User: The target is the GST C-terminal domain of maleylacetoacetate isomerase from Dictyostelium discoideum. Where does this 93-residue minibinder sit on it?

Target: GSYERAIARQMMQIIGSDIQPLQNLKVLGLIAQYSGDDSKKSEWARTVITNGFNGLEKLLEKHSGKFCVGDSVSFADLCLPAQVYNANRFNVDMTPYPNITRVNQHLLTIPEFIEALPQNQPDAEP

Starting binder: SESEKQKREHKEFLERVAKMTPKEQVKAFRKRLKGIAGWLEPQGVNFMKNSIDDIELHVEEGDEKAFQEELTNFLLGLNALNYYIVLEIAKRE

Modelled complex:
């Protein structure tokens, strides 16, 4: 319904407006240039992601079921696996975010979500 | 059925994309997003577009590892979107 769609839109806005634009390559490059310290890129990304996830976790605590909003897939589920993947790339501590973790784990059990990723043997897999 | 056709077309798209150069992939992703944007709220279109923009920047810089990581990030989103679309089509059947 319209209420659930509005909640999903709010979750998407946290990721798409408060996290994603602030962790992109252009911003990270400016952080390194301005600070004179390349290690500040990861520190900045972790801060941005943590701030956004603090808000997202509260919304998921209130509204989530099997999916971000209740038990049916919505637009919010589109953003979540990608953002958690990126959080892990920057070594974000995920322990404060049990609902983000739980919903993401469920999404990754759905074969279609992980279908044909370009590196079934990726160099990025440690 | 229309939902099965959507599944098949997505798989075929991914197979074609796997054989493309990174520059060709960016172009294909932008075209694909335009074709399915009607299923998304504007915020979702922007999310996907911004992800493609990040891929393009990594292609321009020649950073292969970062490109593969960002490509994986984008494909997680695209797969989720196709899953949503398949389910929405199936409800109409």
């Amino acid at each position: 319904g319209s209420y659930e769609r509005a909640i999903a839109r709010q979750m998407m806005q946290i990721i798409g407006s408060d996290i994603q634009p602030l962790q992109n390559l252009k911003v990270l490059g400016l952080i390194a240039q301005y600070s004179g310290d390349d290690s500040k890129k990861s520190e900045w990304a972790r801060t941005v992601i943590t701030n956004g996830f603090n808000g997202l976790e509260k919304l998921l605590e209130k509204h989530s079921g099997k999916f971000c909003v209740g038990d049916s897939v919505s637009f919010a589920d589109l953003c979540l696996p990608a953002q958690v993947y990126n959080a892990n790339r920057f070594n974000v501590d995920m322990t404060p975010y049990p609902n983000i973790t739980r919903v993401n784990q469920h999404l990754l059990t759905i074969p279609e979500f992980i279908e044909a990723l370009p590196q079934n043997q990726p160099d990025a897999e440690p | 059925s229309e939902s099965e056709k959507q599944k098949r077309e997505h798989k075929e798209f991914l197979e074609r994309v796997a054989k493309m150069t990174p520059k060709e992939q960016v172009k294909a992703f932008r075209k694909r997003l335009k074709g399915i944007a009607g299923w998304l709220e504007p915020q979702g279109v922007n999310f996907m577009k911004n992800s493609i923009d990040d891929i393009e920047l990594h292609v321009e810089e020649g950073d292969e590892k970062a490109f593969q990581e960002e490509l994986t990030n984008f494909l997680l989103g695209l797969n989720a979107l196709n899953y949503y679309i398949v389910l929405e089509i199936a409800k109409r059947e």

Advisor: It covers a largely helical surface, mainly with its helices 3 and 4. The site includes the target's nonpolar Phe75, Leu78 and Phe113 and polar Gln20, Asn24 and Arg89. Every structure and binding effect here is computed, not measured. Each trial makes a replacement in the best design so far, called the reference, and is compared with it.

User: What does K31E do?

Advisor: It ranks about the same as the start, which remains the reference. Neither lysine nor glutamate at this helix 2 position keeps contact with the target.

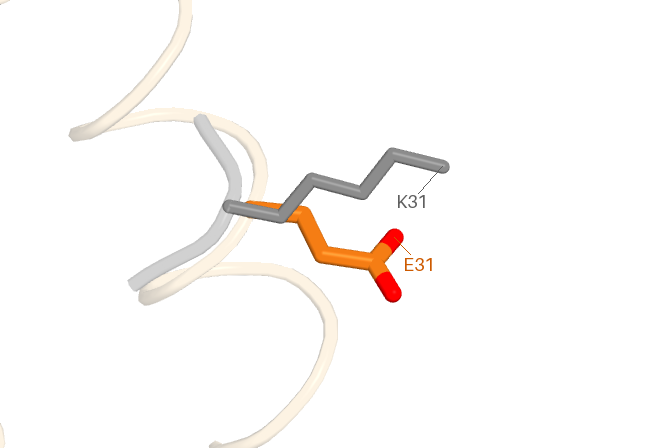
K31E is shown with the old side chain gray and the new one orange; target residues, otherwise blue, are too distant to appear. Only one of the repeated predictions is pictured each time, with dashes for its possible hydrogen bonds; the discussion ignores those that don't recur across predictions.

User: And L76S?

Advisor: L76S is predicted to bind worse and is dropped. Leucine on helix 4 nestles among the target's Pro81, Ala82, Tyr85 and Leu117. Serine trades these for a hydrogen bond to the backbone of target Phe113, probably poor compensation for the lost nonpolar contact. Binder Glu70 also loses its salt bridge to target Arg89.

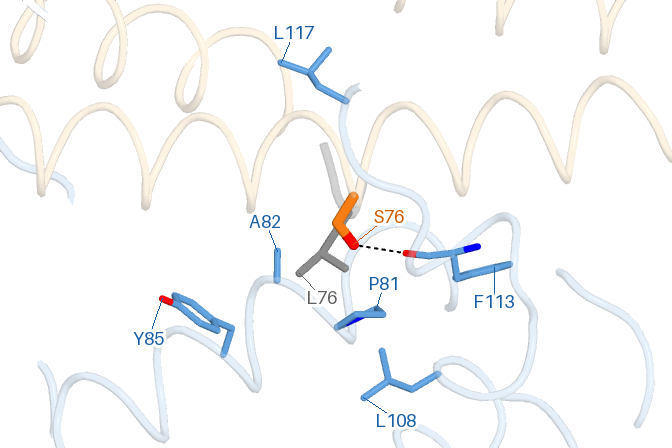
L76S is shown with target Pro81, Ala82, Tyr85, Phe113 and Leu117.

User: How does G77V fare?

Advisor: It ranks better and becomes the reference. Glycine on helix 4 only grazes target Leu78, and valine grazes Leu78 and Ala82, so direct contacts explain little. Replacing flexible glycine may steady the helix. Elsewhere, binder Lys7 gains a salt bridge to target Glu112.

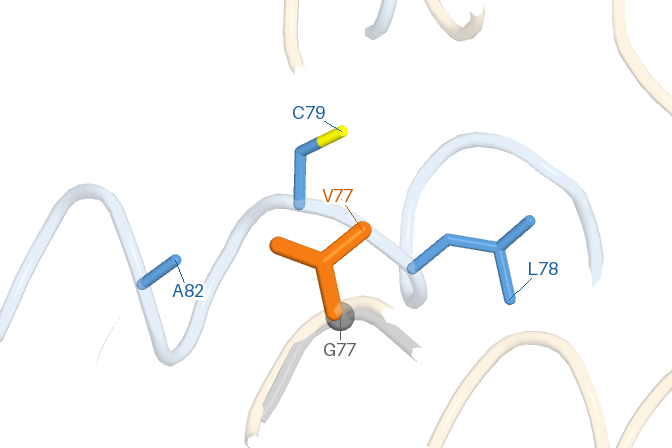
G77V is shown with target Leu78, Cys79 and Ala82.

User: What about V77T?

Advisor: The ranking hardly moves, so valine stays. Threonine brushes the same target residues, Leu78 and Ala82. Its similar branched shape may be why it serves as well despite its hydroxyl.

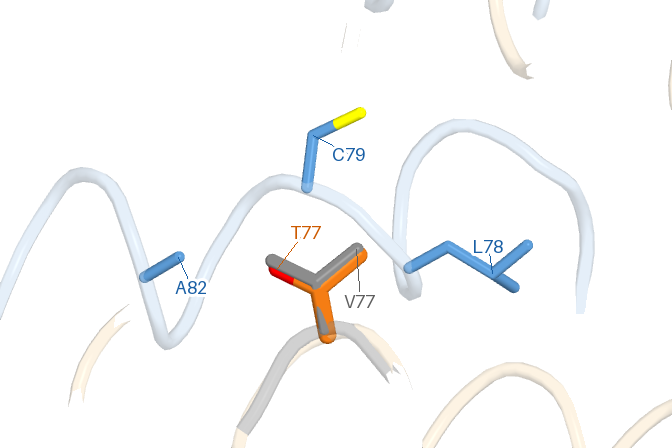
V77T appears beside target Leu78, Cys79 and Ala82.

User: What happens with Q25K?

Advisor: Q25K ranks level with the reference and is not kept. This helix 2 position has no lasting target contact with either side chain.

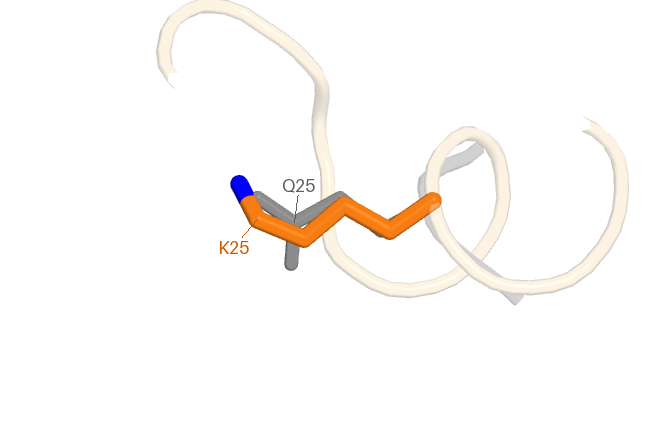
Q25K is shown with no target residue near enough to draw.

User: And A80I?

Advisor: Predicted binding is about the same, and alanine stays. On helix 4 it touches target Leu78 and Phe113, while isoleucine also reaches Asp77 and Pro81. There seems to be room for more bulk, but no net reward.

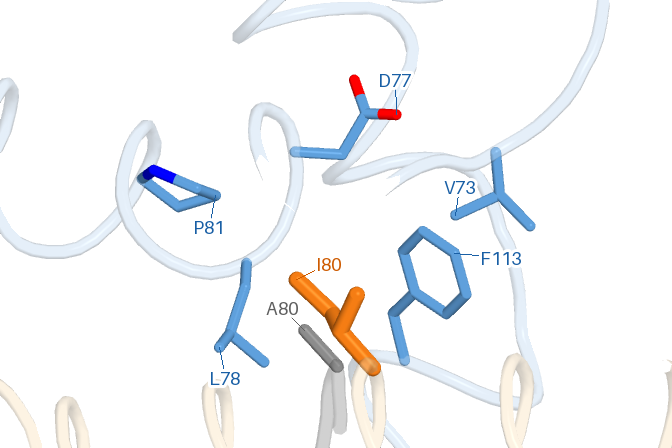
A80I is shown among target Asp77, Leu78, Pro81 and Phe113.

User: How does Y83H compare?

Advisor: It ranks about equally, leaving the reference unchanged. Tyrosine on helix 4 lies against target Ile110, Glu112 and Phe113. The smaller histidine ring gives up Ile110, which suggests that contact is dispensable.

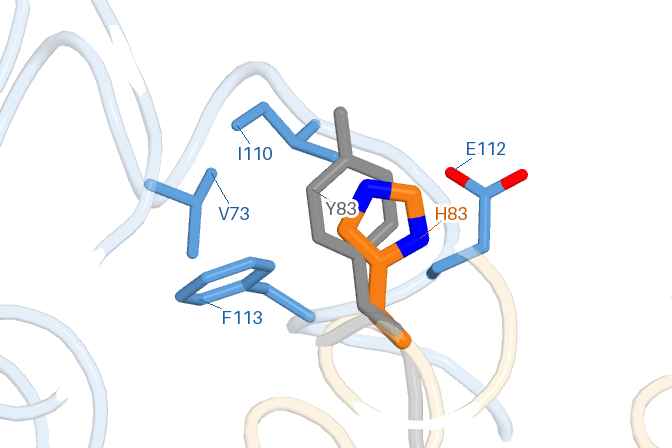
Y83H is shown with target Val73, Ile110, Glu112 and Phe113.

User: What does L40F do?

Advisor: L40F is predicted to bind better, and joins G77V in the reference. Leucine, in a binder loop, only skims target Phe75 and Leu78. Phenylalanine settles against both and reaches target Met12 and Cys79. The larger ring probably fills a hydrophobic patch that leucine leaves loosely covered.

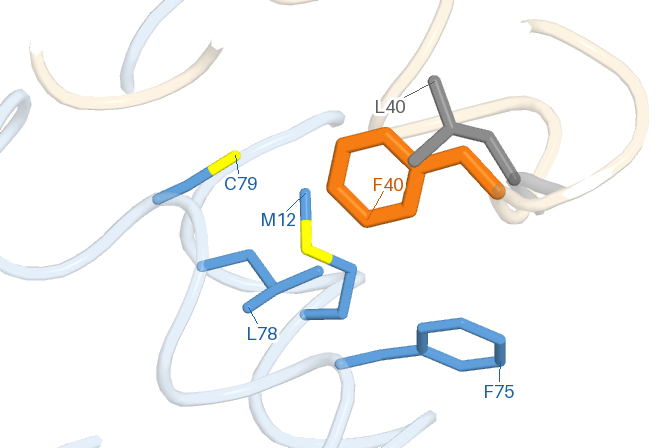
L40F appears with target Met12, Phe75, Leu78 and Cys79.

User: And H10Y?

Advisor: It makes no real difference to the ranking and is set aside. Neither ring at this helix 1 position steadily engages the target.

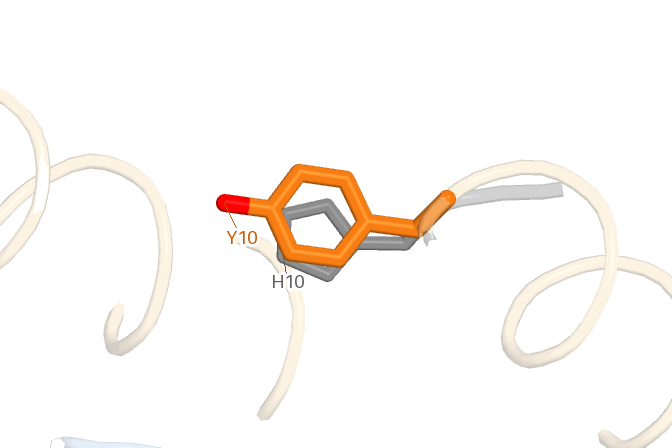
H10Y is shown without target residues, none being close enough.

User: What about E69D?

Advisor: The two rank alike, so glutamate stays. Both acids form a salt bridge from helix 4 to target Arg89. The shorter aspartate also touches and hydrogen-bonds to target Tyr85, with no evident benefit.

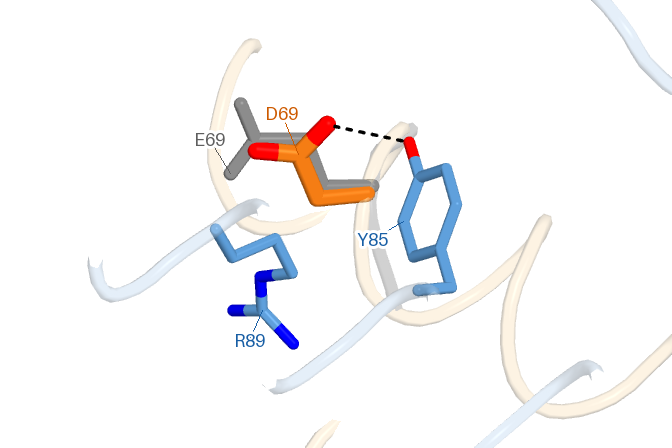
E69D is shown beside target Tyr85 and Arg89.

User: How does Q43Y fare?

Advisor: It is predicted to bind about as well as the reference and is not carried forward. Glutamine on helix 3 rests on target Gly16, and tyrosine spreads over Met12, Gln13 and Ser17 too. Wider contact alone is apparently not enough.

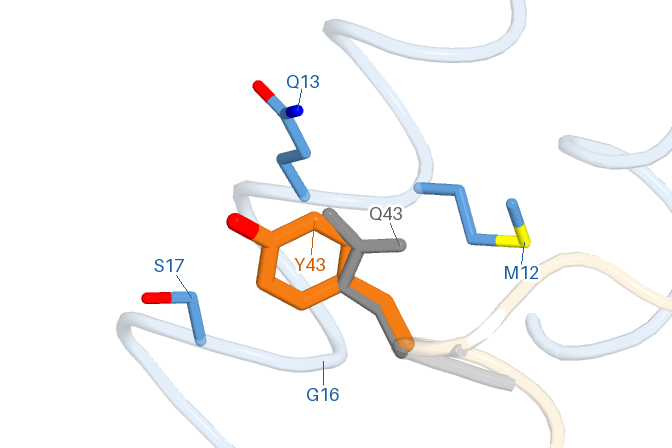
Q43Y appears with target Met12, Gln13, Gly16 and Ser17.

User: And N79L?

Advisor: This replacement ranks worse and is dropped. Asparagine on helix 4 hydrogen-bonds to the backbone of target Phe113 and Glu115. Leucine touches target Phe113, Ile114, Ala116 and Leu117 but cannot make those bonds, which likely explains the decline. Binder Leu14 also loses contact with target Glu115 and Ala116.

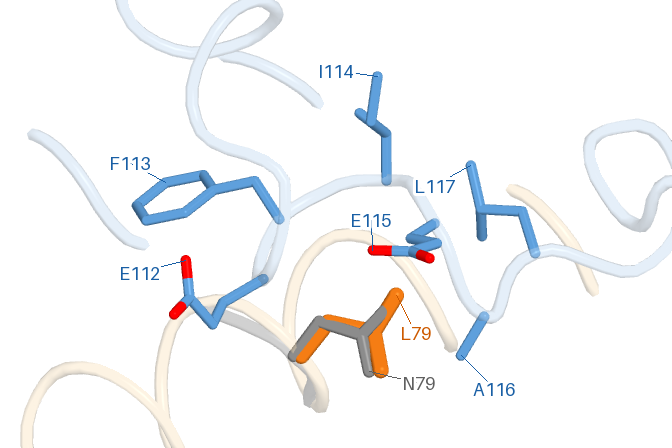
N79L is shown along target residues Glu112 to Leu117.

User: What happens with H58M?

Advisor: The ranking holds steady, and histidine stays. Either side chain leans from helix 3 onto target Leu25, so that contact does not seem to need a ring.

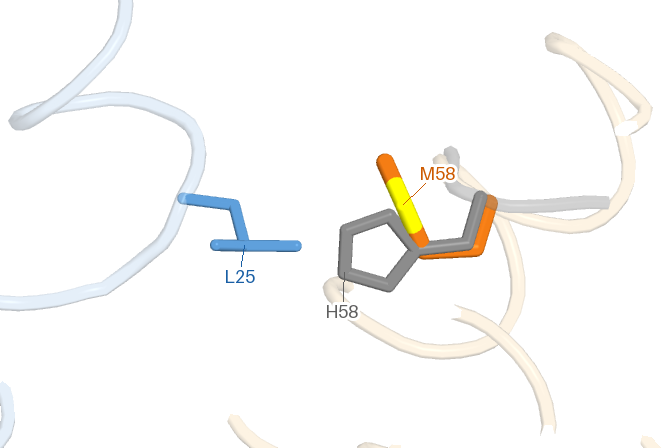
H58M is shown next to target Leu25.

User: What about N79E?

Advisor: N79E is predicted to bind worse, so asparagine remains. Glutamate touches target Phe113 and Ala116 and hydrogen-bonds to the Ala116 backbone, but the original backbone bonds are gone. Together with N79L, this suggests that the site favors asparagine's short reach and its ability to donate hydrogen bonds.

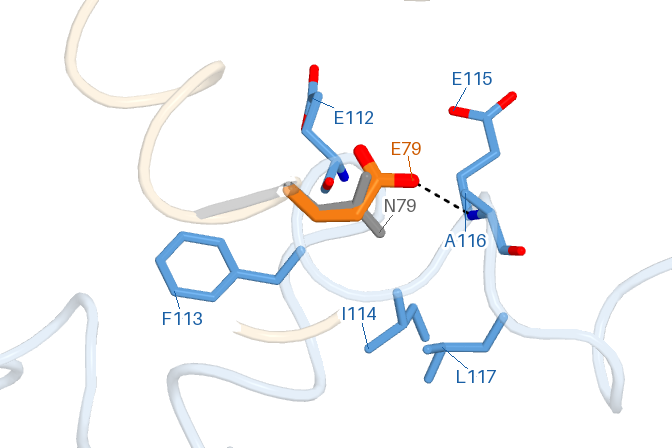
N79E appears along target residues Glu112 to Leu117.

User: And Y83F?

Advisor: It ranks on a par with the reference, which keeps tyrosine. Phenylalanine retains target Ile110, Glu112 and Phe113 and loses Val73, which tyrosine touches in this reference. The hydroxyl appears unnecessary.

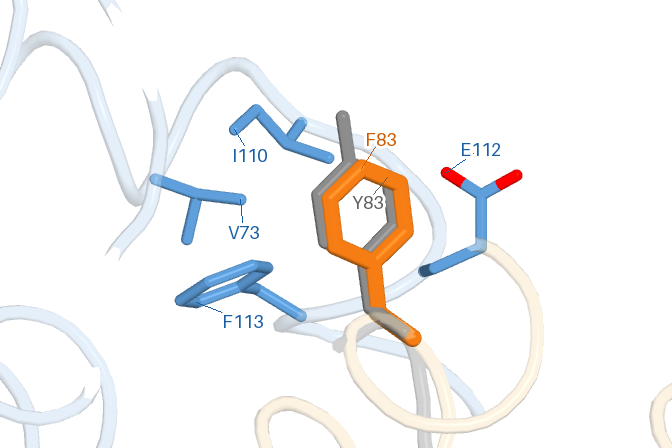
Y83F is shown with target Val73, Ile110, Glu112 and Phe113.

User: How does L14H compare?

Advisor: Predicted binding is essentially unchanged, and leucine stays. Both residues reach from helix 1 to target Glu115 and Ala116, a contact that seems to tolerate a more polar side chain.

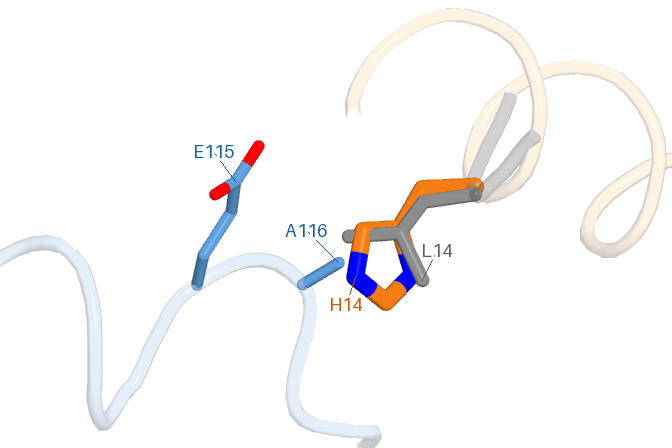
L14H appears beside target Glu115 and Ala116.

User: What does D54R do?

Advisor: D54R ranks far worse and is dropped. Aspartate on helix 3 sits against target Asn24 and Leu25 and hydrogen-bonds to the Leu25 backbone. Arginine still touches Leu25 but loses that bond and Asn24. Binder Phe47 also loses its backbone hydrogen bond to target Gln20, and binder His58 parts from target Leu25. A short carboxylate can accept a bond from a backbone NH, whereas arginine's long, positive side chain cannot, and probably unsettles its neighbors too.

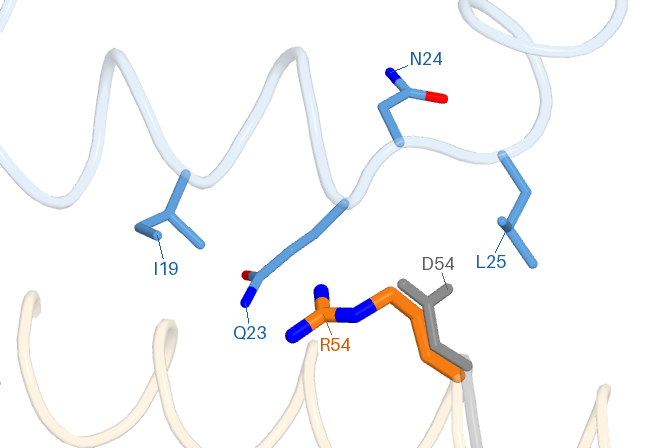
D54R is shown with target Ile19, Gln23, Asn24 and Leu25.

User: Which design is best overall?

Advisor: The one carrying G77V and L40F. It ranks far better than the start, and its interface is predicted with confidence.

Final binder: SESEKQKREHKEFLERVAKMTPKEQVKAFRKRLKGIAGWFEPQGVNFMKNSIDDIELHVEEGDEKAFQEELTNFLLVLNALNYYIVLEIAKRE

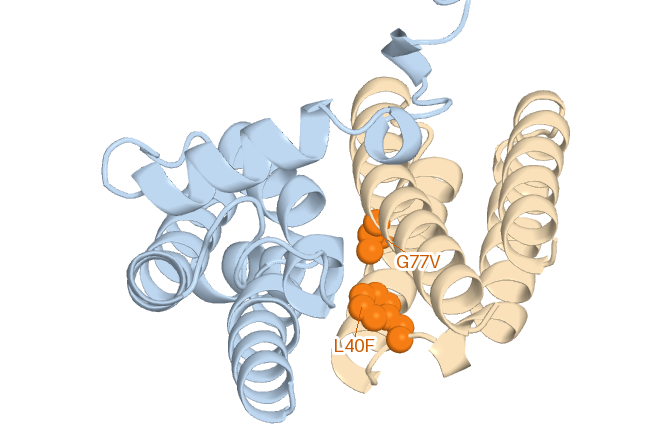
The final complex shows the target in pale blue and the binder in pale orange, with the L40F and G77V side chains as orange spheres.

User: What does this target want from a binder?

Advisor: The predictions favor nonpolar bulk at particular places: phenylalanine at binder position 40, against target Met12, Phe75, Leu78 and Cys79, and leucine at 76, among target Pro81, Ala82, Tyr85 and Leu117. At binder position 77 they prefer valine to glycine, and threonine does about as well.

They also favor short polar side chains that bond to the target's backbone: binder Asp54 to target Leu25, and binder Asn79 to target Phe113 and Glu115. There is more freedom elsewhere in the binder. Position 83 accepts each ring tried and 69 takes either acid, while the replacements at 14, 43, 58 and 80, like those away from the interface, change little.

The predictions argue against serine at binder position 76, leucine or glutamate at 79 and, most strongly, arginine at 54.